Interviewer: We start with a 90-residue minibinder against a DUF1850 domain-containing protein from Burkholderiales.

The target sequence: MLAALCLAAGGFHATVAADAFTLSWRHSIEKIEWRESYLIRDNRLFIADAAVRGSGAGMDPPEGARLEHGAWHYRPAQPWRESIVLSRSEFAGDYLLCTERRCAPLETWMAGAPAGVPAELSACRTERR

The starting binder: MLYKLIVDFKLNGETFRVEKKNVPDFSETSLNFYEFLGSVESKSGKKYLVEIMGFPETGKPNLHLLEEGSDKPIRIKADSPDLKVSLEEQ

A model of the two together, with the target as the first chain:
Amino acid sequence: MLAALCLAAGGFHATVAADAFTLSWRHSIEKIEWRESYLIRDNRLFIADAAVRGSGAGMDPPEGARLEHGAWHYRPAQPWRESIVLSRSEFAGDYLLCTERRCAPLETWMAGAPAGVPAELSACRTERR
Amino acid sequence: MLYKLIVDFKLNGETFRVEKKNVPDFSETSLNFYEFLGSVESKSGKKYLVEIMGFPETGKPNLHLLEEGSDKPIRIKADSPDLKVSLEEQ
């Protein structure tokens, strides 16, 4: 069994063989990029880093954030997640989900999922590469 | 669990309310929560795009608005008396 990312929304399910991924998006009004880097370990998601561009889009940086190369980098005190739930919007820009093998908008990874239903991302396992 | 998001805000003396169904709790999303709320129209006919964002650890989202045709966002901070954000069970 290999590490995988499981994607779910309504009755839709997909499995992506990966032990790491990044999730990024751009705010529709502020036009800044937010990026999160994940590891899939011990059947859980581990948030290894989060980065946001220097202005913070009018938001205060999280406590403990460090400025490196024009972006604020943040590591959460509680980095383990059983799952995360992401809103999906037909109007706003989509999340970009990247694994070692592929980068694509979340809507592409989840083609066939019902529109507007939030996506649940979780660690799972697969037998195939 | 999915919730009804309710956003009440005041802009230029006018009060607005936006609701969005099927929103996850802020603690269940990633490290940064973000919700695009579409647009609202003022009594004078001005249209604004609306979004909220923030960090789960703070628990209080900020509101950003963009008037149609403008390139300058209007920002209402989480601690402003002009903004109230709540999640309600559906």

How does it sit?

Designer: Every structure and outcome here is a prediction, and nothing is measured. The binder's loop at 28 to 31 hydrogen bonds to the target's Val85 and Glu36. Its sheet covers the target's His27 to Glu30, along with Trp34 and Met59.

Interviewer: What does replacing the binder's proline 73 to tyrosine do?

Designer: The modelled interaction gets weaker. Tyrosine keeps proline's contacts with the target's Ile29 and Glu30 and adds a bond to the Ile29 backbone. But binder residues 32 and 51 each lose a hydrogen bond, so the larger ring may disturb the fit.

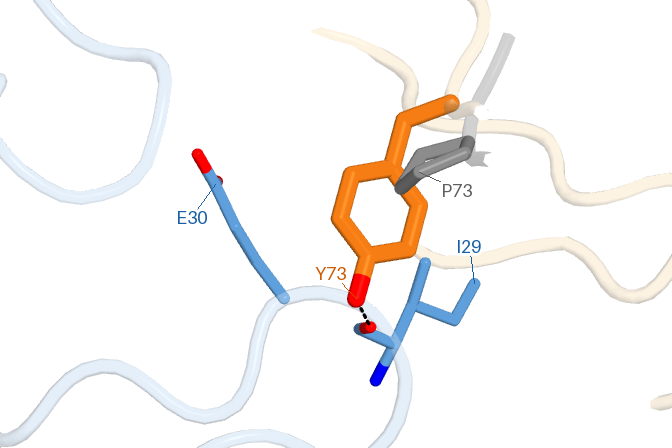
Proline 73 to tyrosine beside Ile29 and Glu30, with the old side chain gray, the new one orange and the target blue. In every panel, a dashed line is a polar contact in that particular model; the text goes by what most predictions agree on, which may be fewer bonds.

Interviewer: And phenylalanine 55 to arginine?

Designer: Predicted binding holds steady. Arginine keeps the contact with the target's Pro62 and gives up Trp34 and Met59 for a bond to the Asp60 backbone, apparently an even trade. We keep the starting design.

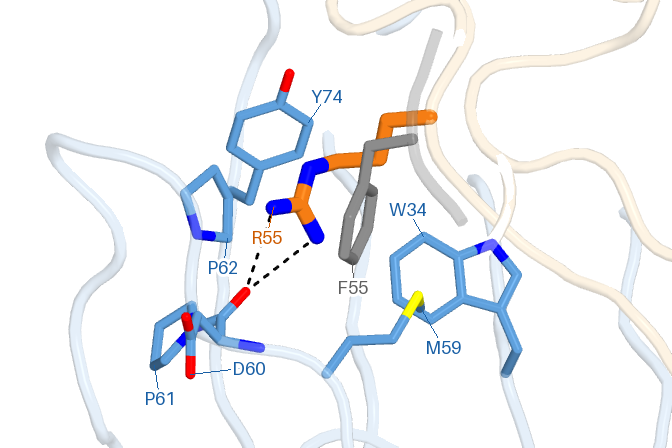
Phenylalanine 55 to arginine near the target's Trp34, Met59, Asp60 and Pro62.

Interviewer: What about phenylalanine 55 to arginine together with proline 56 to glutamine?

Designer: That strengthens the modelled interaction and becomes the working design. Proline had no lasting contact, whereas glutamine hydrogen bonds to the target's Arg81. Arg55 also reaches the target's Tyr74. Since arginine alone changed little, glutamine probably makes the difference, at least in this pairing.

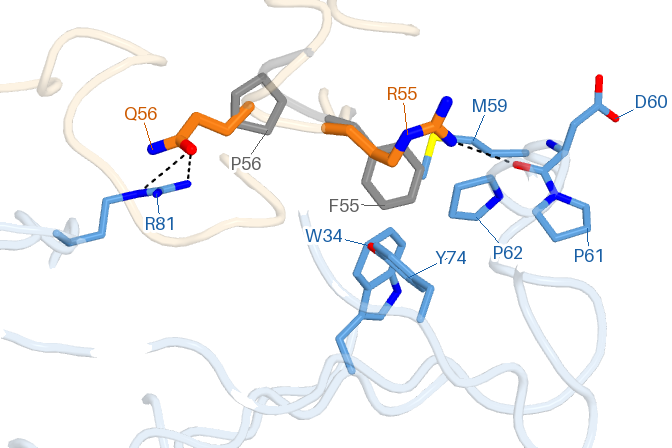
Phenylalanine 55 to arginine and proline 56 to glutamine, with the target's Pro62, Tyr74 and Arg81.

Interviewer: How does methionine 53 to alanine compare with that?

Designer: The modelled interaction is about the same, so the replacement is left out. Methionine rests against the target's His27 and Met59, which alanine hardly reaches. That packing seems dispensable, perhaps because other contacts rearrange.

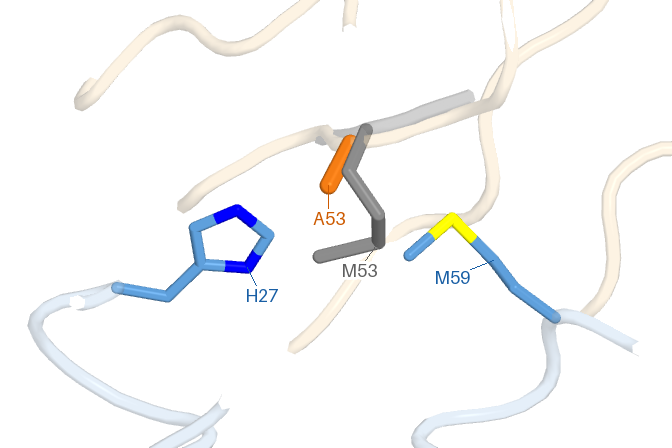
Methionine 53 to alanine beside the target's His27 and Met59.

Interviewer: Take phenylalanine 36 to histidine, with glutamine 56 to proline.

Designer: This design is predicted to bind more weakly. The more polar histidine loses phenylalanine's packing against the target's Phe91 and Ala92, and only grazes Ser28 and Ser89. Proline gives up the bond to the target's Arg81. Either loss could be responsible.

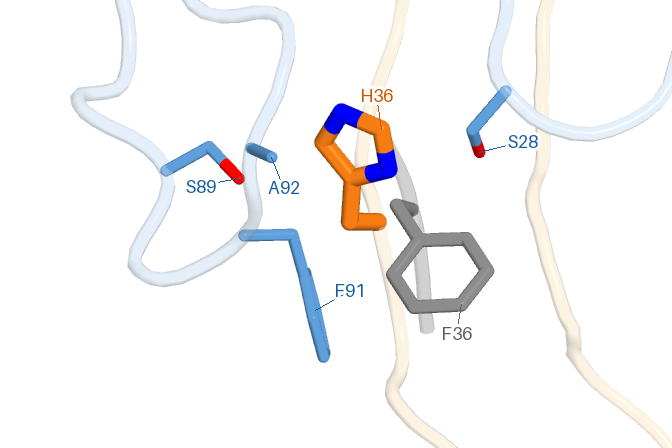
Phenylalanine 36 to histidine near the target's Ser28, Ser89, Phe91 and Ala92.

Interviewer: And methionine 53 to glutamine, with asparagine 62 to isoleucine?

Designer: There is no real change in the modelled interaction. Glutamine keeps methionine's contacts, adding a bond to the target's His27 and packing on Trp34. Isoleucine settles against the target's Gly58 and Met59, where asparagine made little contact. Lost contacts with the target's Ser28 may offset these gains, and neither replacement is kept.

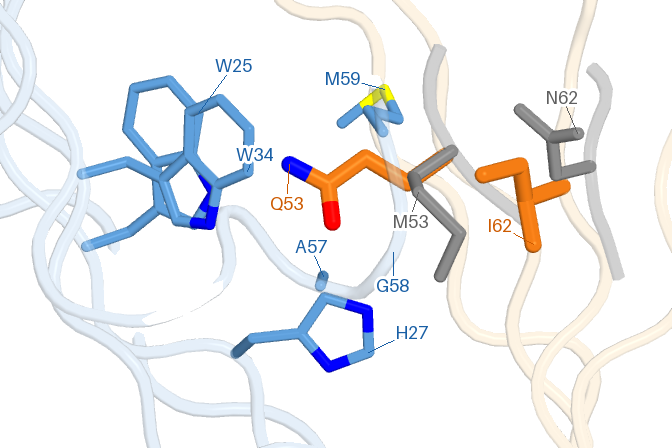
Methionine 53 to glutamine and asparagine 62 to isoleucine, by the target's His27, Trp34, Gly58 and Met59.

Interviewer: What happens with glutamate 28 to lysine?

Designer: Predicted strength stays level, so glutamate remains. Both residues bond to the target's Val85 backbone to backbone, which probably explains why reversing the charge matters so little.

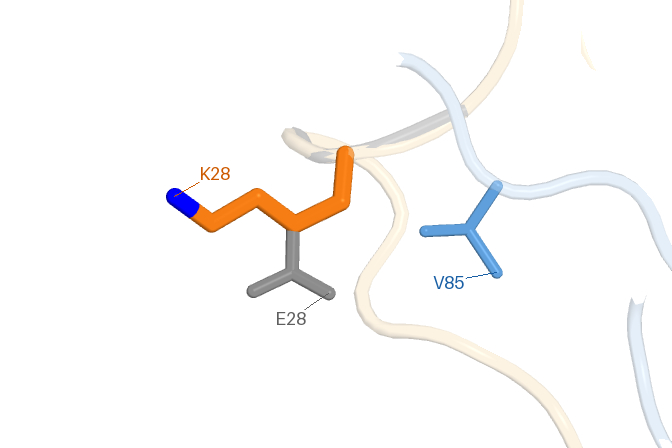
Glutamate 28 to lysine beside the target's Val85.

Interviewer: And leucine 2 to threonine?

Designer: The modelled interaction gets stronger, and threonine joins the working design. Both side chains lie against the target's Pro118, so the local contacts don't explain it. Elsewhere, binder Pro24 gains contact with the target's Ser87, and binder Ser30 bonds to Glu36.

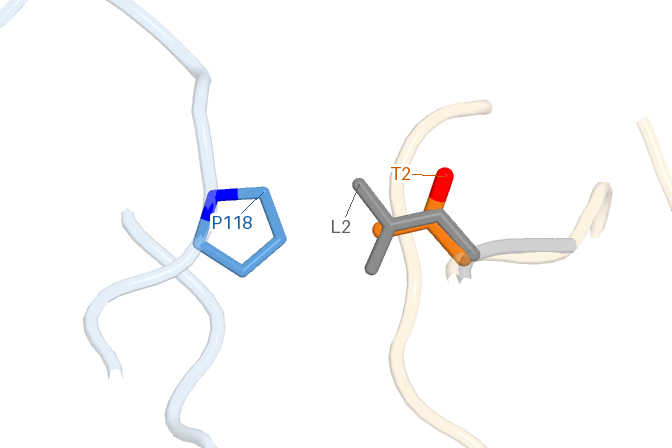
Leucine 2 to threonine beside the target's Pro118.

Interviewer: What does leucine 31 to alanine do?

Designer: It gives a stronger modelled interaction, and we carry it forward. Alanine keeps the backbone bond to the target's Glu36 and packs against Glu36 and Ile47, giving up leucine's reach to Tyr74 and Pro76. Binder residues 29 and 30 gain backbone bonds to the target's Arg81, suggesting that a smaller side chain lets the loop settle.

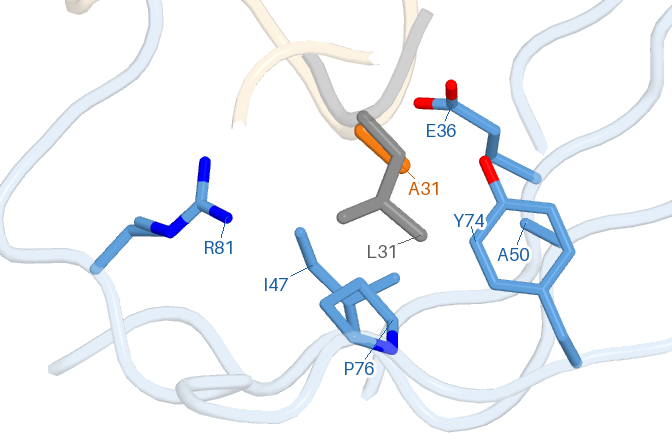
Leucine 31 to alanine among the target's Glu36, Ile47, Tyr74, Pro76 and Arg81.

Interviewer: In the same loop, threonine 29 to valine?

Designer: The modelled interaction barely moves, and threonine stays. The bond to the target's Arg81 comes from the backbone and survives with the similarly shaped valine, so the hydroxyl appears unnecessary.

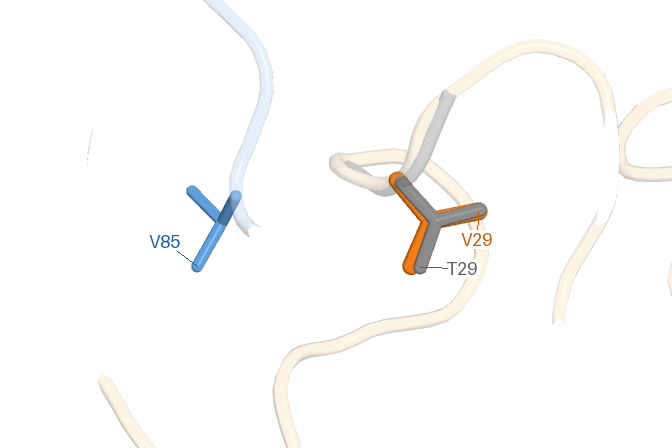
Threonine 29 to valine near the target's Val85.

Interviewer: How about asparagine 32 to lysine, with asparagine 62 to leucine?

Designer: Together they make the modelled interaction far weaker. Lysine retains the backbone bond and the packing against the target's Trp25 and Trp34, but loses asparagine's side-chain bonds to Glu36 and Tyr74. Leucine rests against the target's Gly58. Since isoleucine at 62 was tolerated in another pairing, I suspect the long, charged lysine, though it isn't isolated.

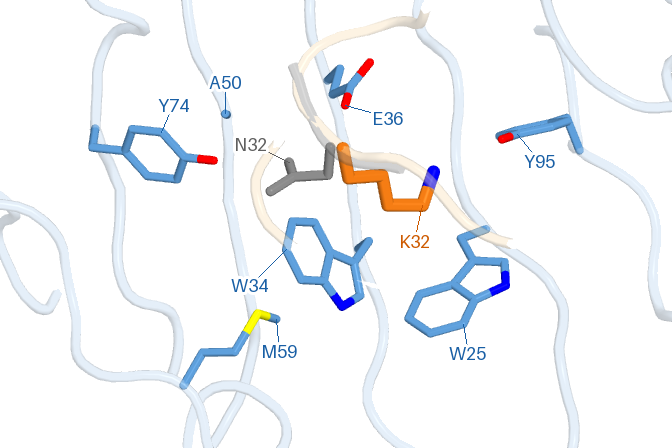
Asparagine 32 to lysine among the target's Trp25, Trp34, Glu36 and Tyr74.

Interviewer: And glutamate 57 to lysine, with proline 73 to arginine?

Designer: Predicted binding weakens sharply. Lysine touches the target's Ala77 but loses glutamate's bond to that backbone and its packing on Pro76. Arginine bonds to the target's Ile29 backbone, as tyrosine did, while losing contact with Glu30. Binder Glu51 also ends up near that Glu30, where like charges may repel. The two replacements' effects can't be separated.

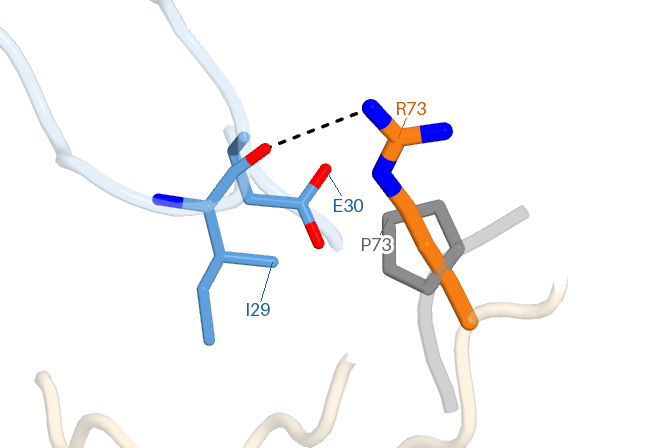
Proline 73 to arginine beside the target's Ile29 and Glu30.

Interviewer: What comes of glutamate 28 to threonine, with serine 30 to aspartate?

Designer: A much weaker modelled interaction. Aspartate forms a salt bridge with the target's Arg81, but serine's bond to Glu36 goes, and Thr28 loses hold of Val85. Binder residues 29 and 31 lose their backbone bonds too. One salt bridge seems poor compensation for that network, whichever replacement disrupts it.

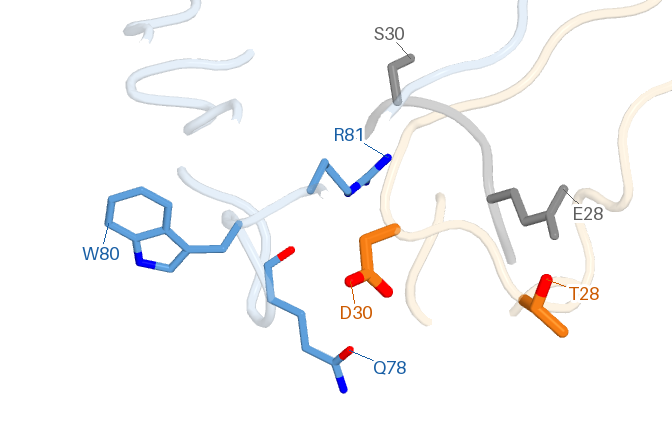
Glutamate 28 to threonine and serine 30 to aspartate near the target's Gln78, Trp80 and Arg81, with the old binder laid onto the new pose.

Interviewer: And glutamate 51 to glutamine?

Designer: The modelled interaction weakens. Glutamate bonds to the backbone of the target's Ser28 and Ile29. Glutamine still touches Ile29 but bonds to His27 instead. A carboxylate, with two accepting oxygens, probably suits that backbone better than an amide.

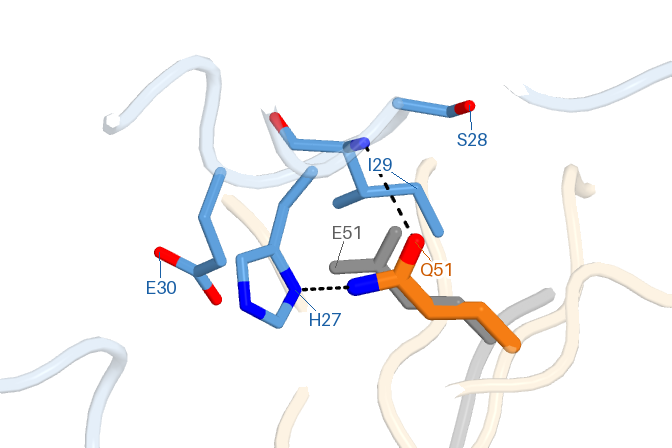
Glutamate 51 to glutamine beside the target's His27, Ser28, Ile29 and Glu30.

Interviewer: What about arginine 55 to tyrosine?

Designer: Modelled strength is essentially unchanged, so arginine stays. Tyrosine keeps the contacts with the target's Pro62 and Tyr74, adds Trp34 and Met59, and bonds to the Asp60 backbone. This position seems to accept various large side chains.

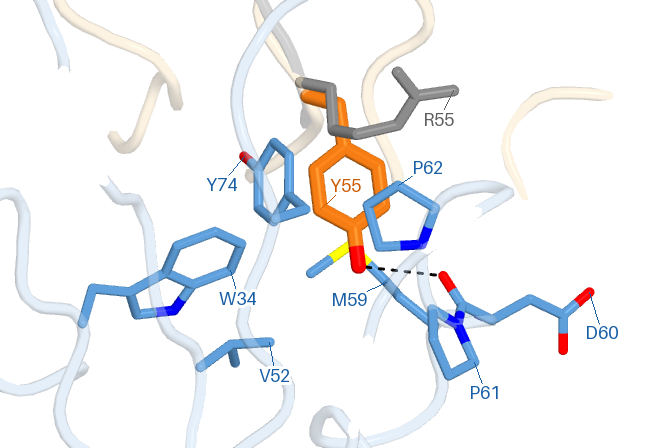
Arginine 55 to tyrosine among the target's Trp34, Met59, Asp60, Pro62 and Tyr74.

Interviewer: And alanine 31 to proline, with asparagine 32 to threonine?

Designer: The modelled interaction becomes far weaker. Proline adds packing on the target's Pro76 but has no backbone NH to donate to Glu36, and binder Ser30 loses its bond to Arg81. Threonine preserves asparagine's contacts, so proline is the likelier cause, though neither is tried alone.

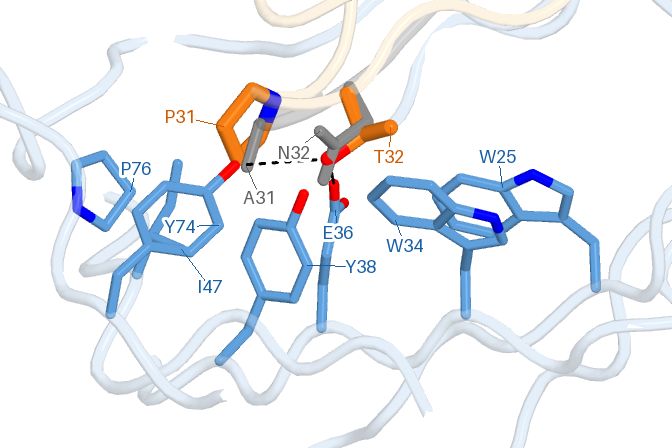
Alanine 31 to proline and asparagine 32 to threonine, near the target's Trp25, Trp34, Glu36, Ile47 and Pro76.

Interviewer: Which design comes out best overall?

Designer: The working design with Thr2, Ala31, Arg55 and Gln56. Its modelled interaction is far stronger than the starting one, and the interface is predicted with confidence.

Its sequence: MTYKLIVDFKLNGETFRVEKKNVPDFSETSANFYEFLGSVESKSGKKYLVEIMGRQETGKPNLHLLEEGSDKPIRIKADSPDLKVSLEEQ

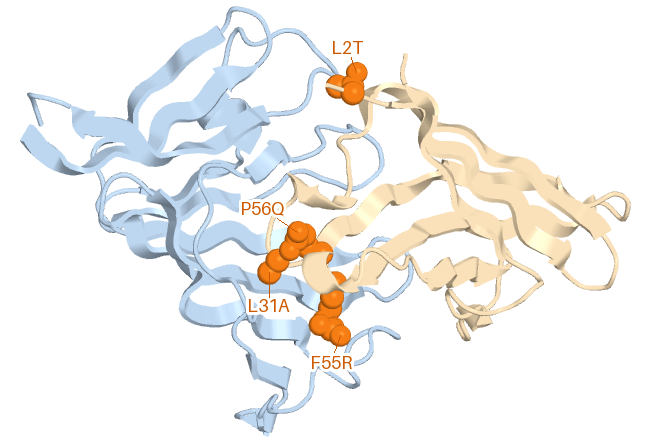
The final complex, with the target pale blue, the binder pale orange and the side chains that differ from the start as orange spheres.

Interviewer: So what does this target want from a binder?

Designer: The predictions favor a loop at 28 to 31 whose backbone bonds to the target's Val85, Arg81 and Glu36, with serine at 30 and a small residue at 31. They favor a compact polar side chain at 32 for the target's Glu36 and Tyr74, glutamate at 51 for its Ser28 and Ile29 backbone, and glutamine at 56 for its Arg81. Threonine is preferred over leucine at 2, for unclear reasons.

Binder Tyr34, His64 and Arg75 also hold the target's Ser28 and Glu30, though they are never varied. Positions 53 and 55 are tolerant, and extra contacts there bring no predicted gain.

The predictions argue against bulk at 73 and an amide at 51. With less certainty, because these come from paired replacements, they favor keeping Phe36 and Glu57 and avoiding aspartate at 30, proline at 31 and lysine at 32.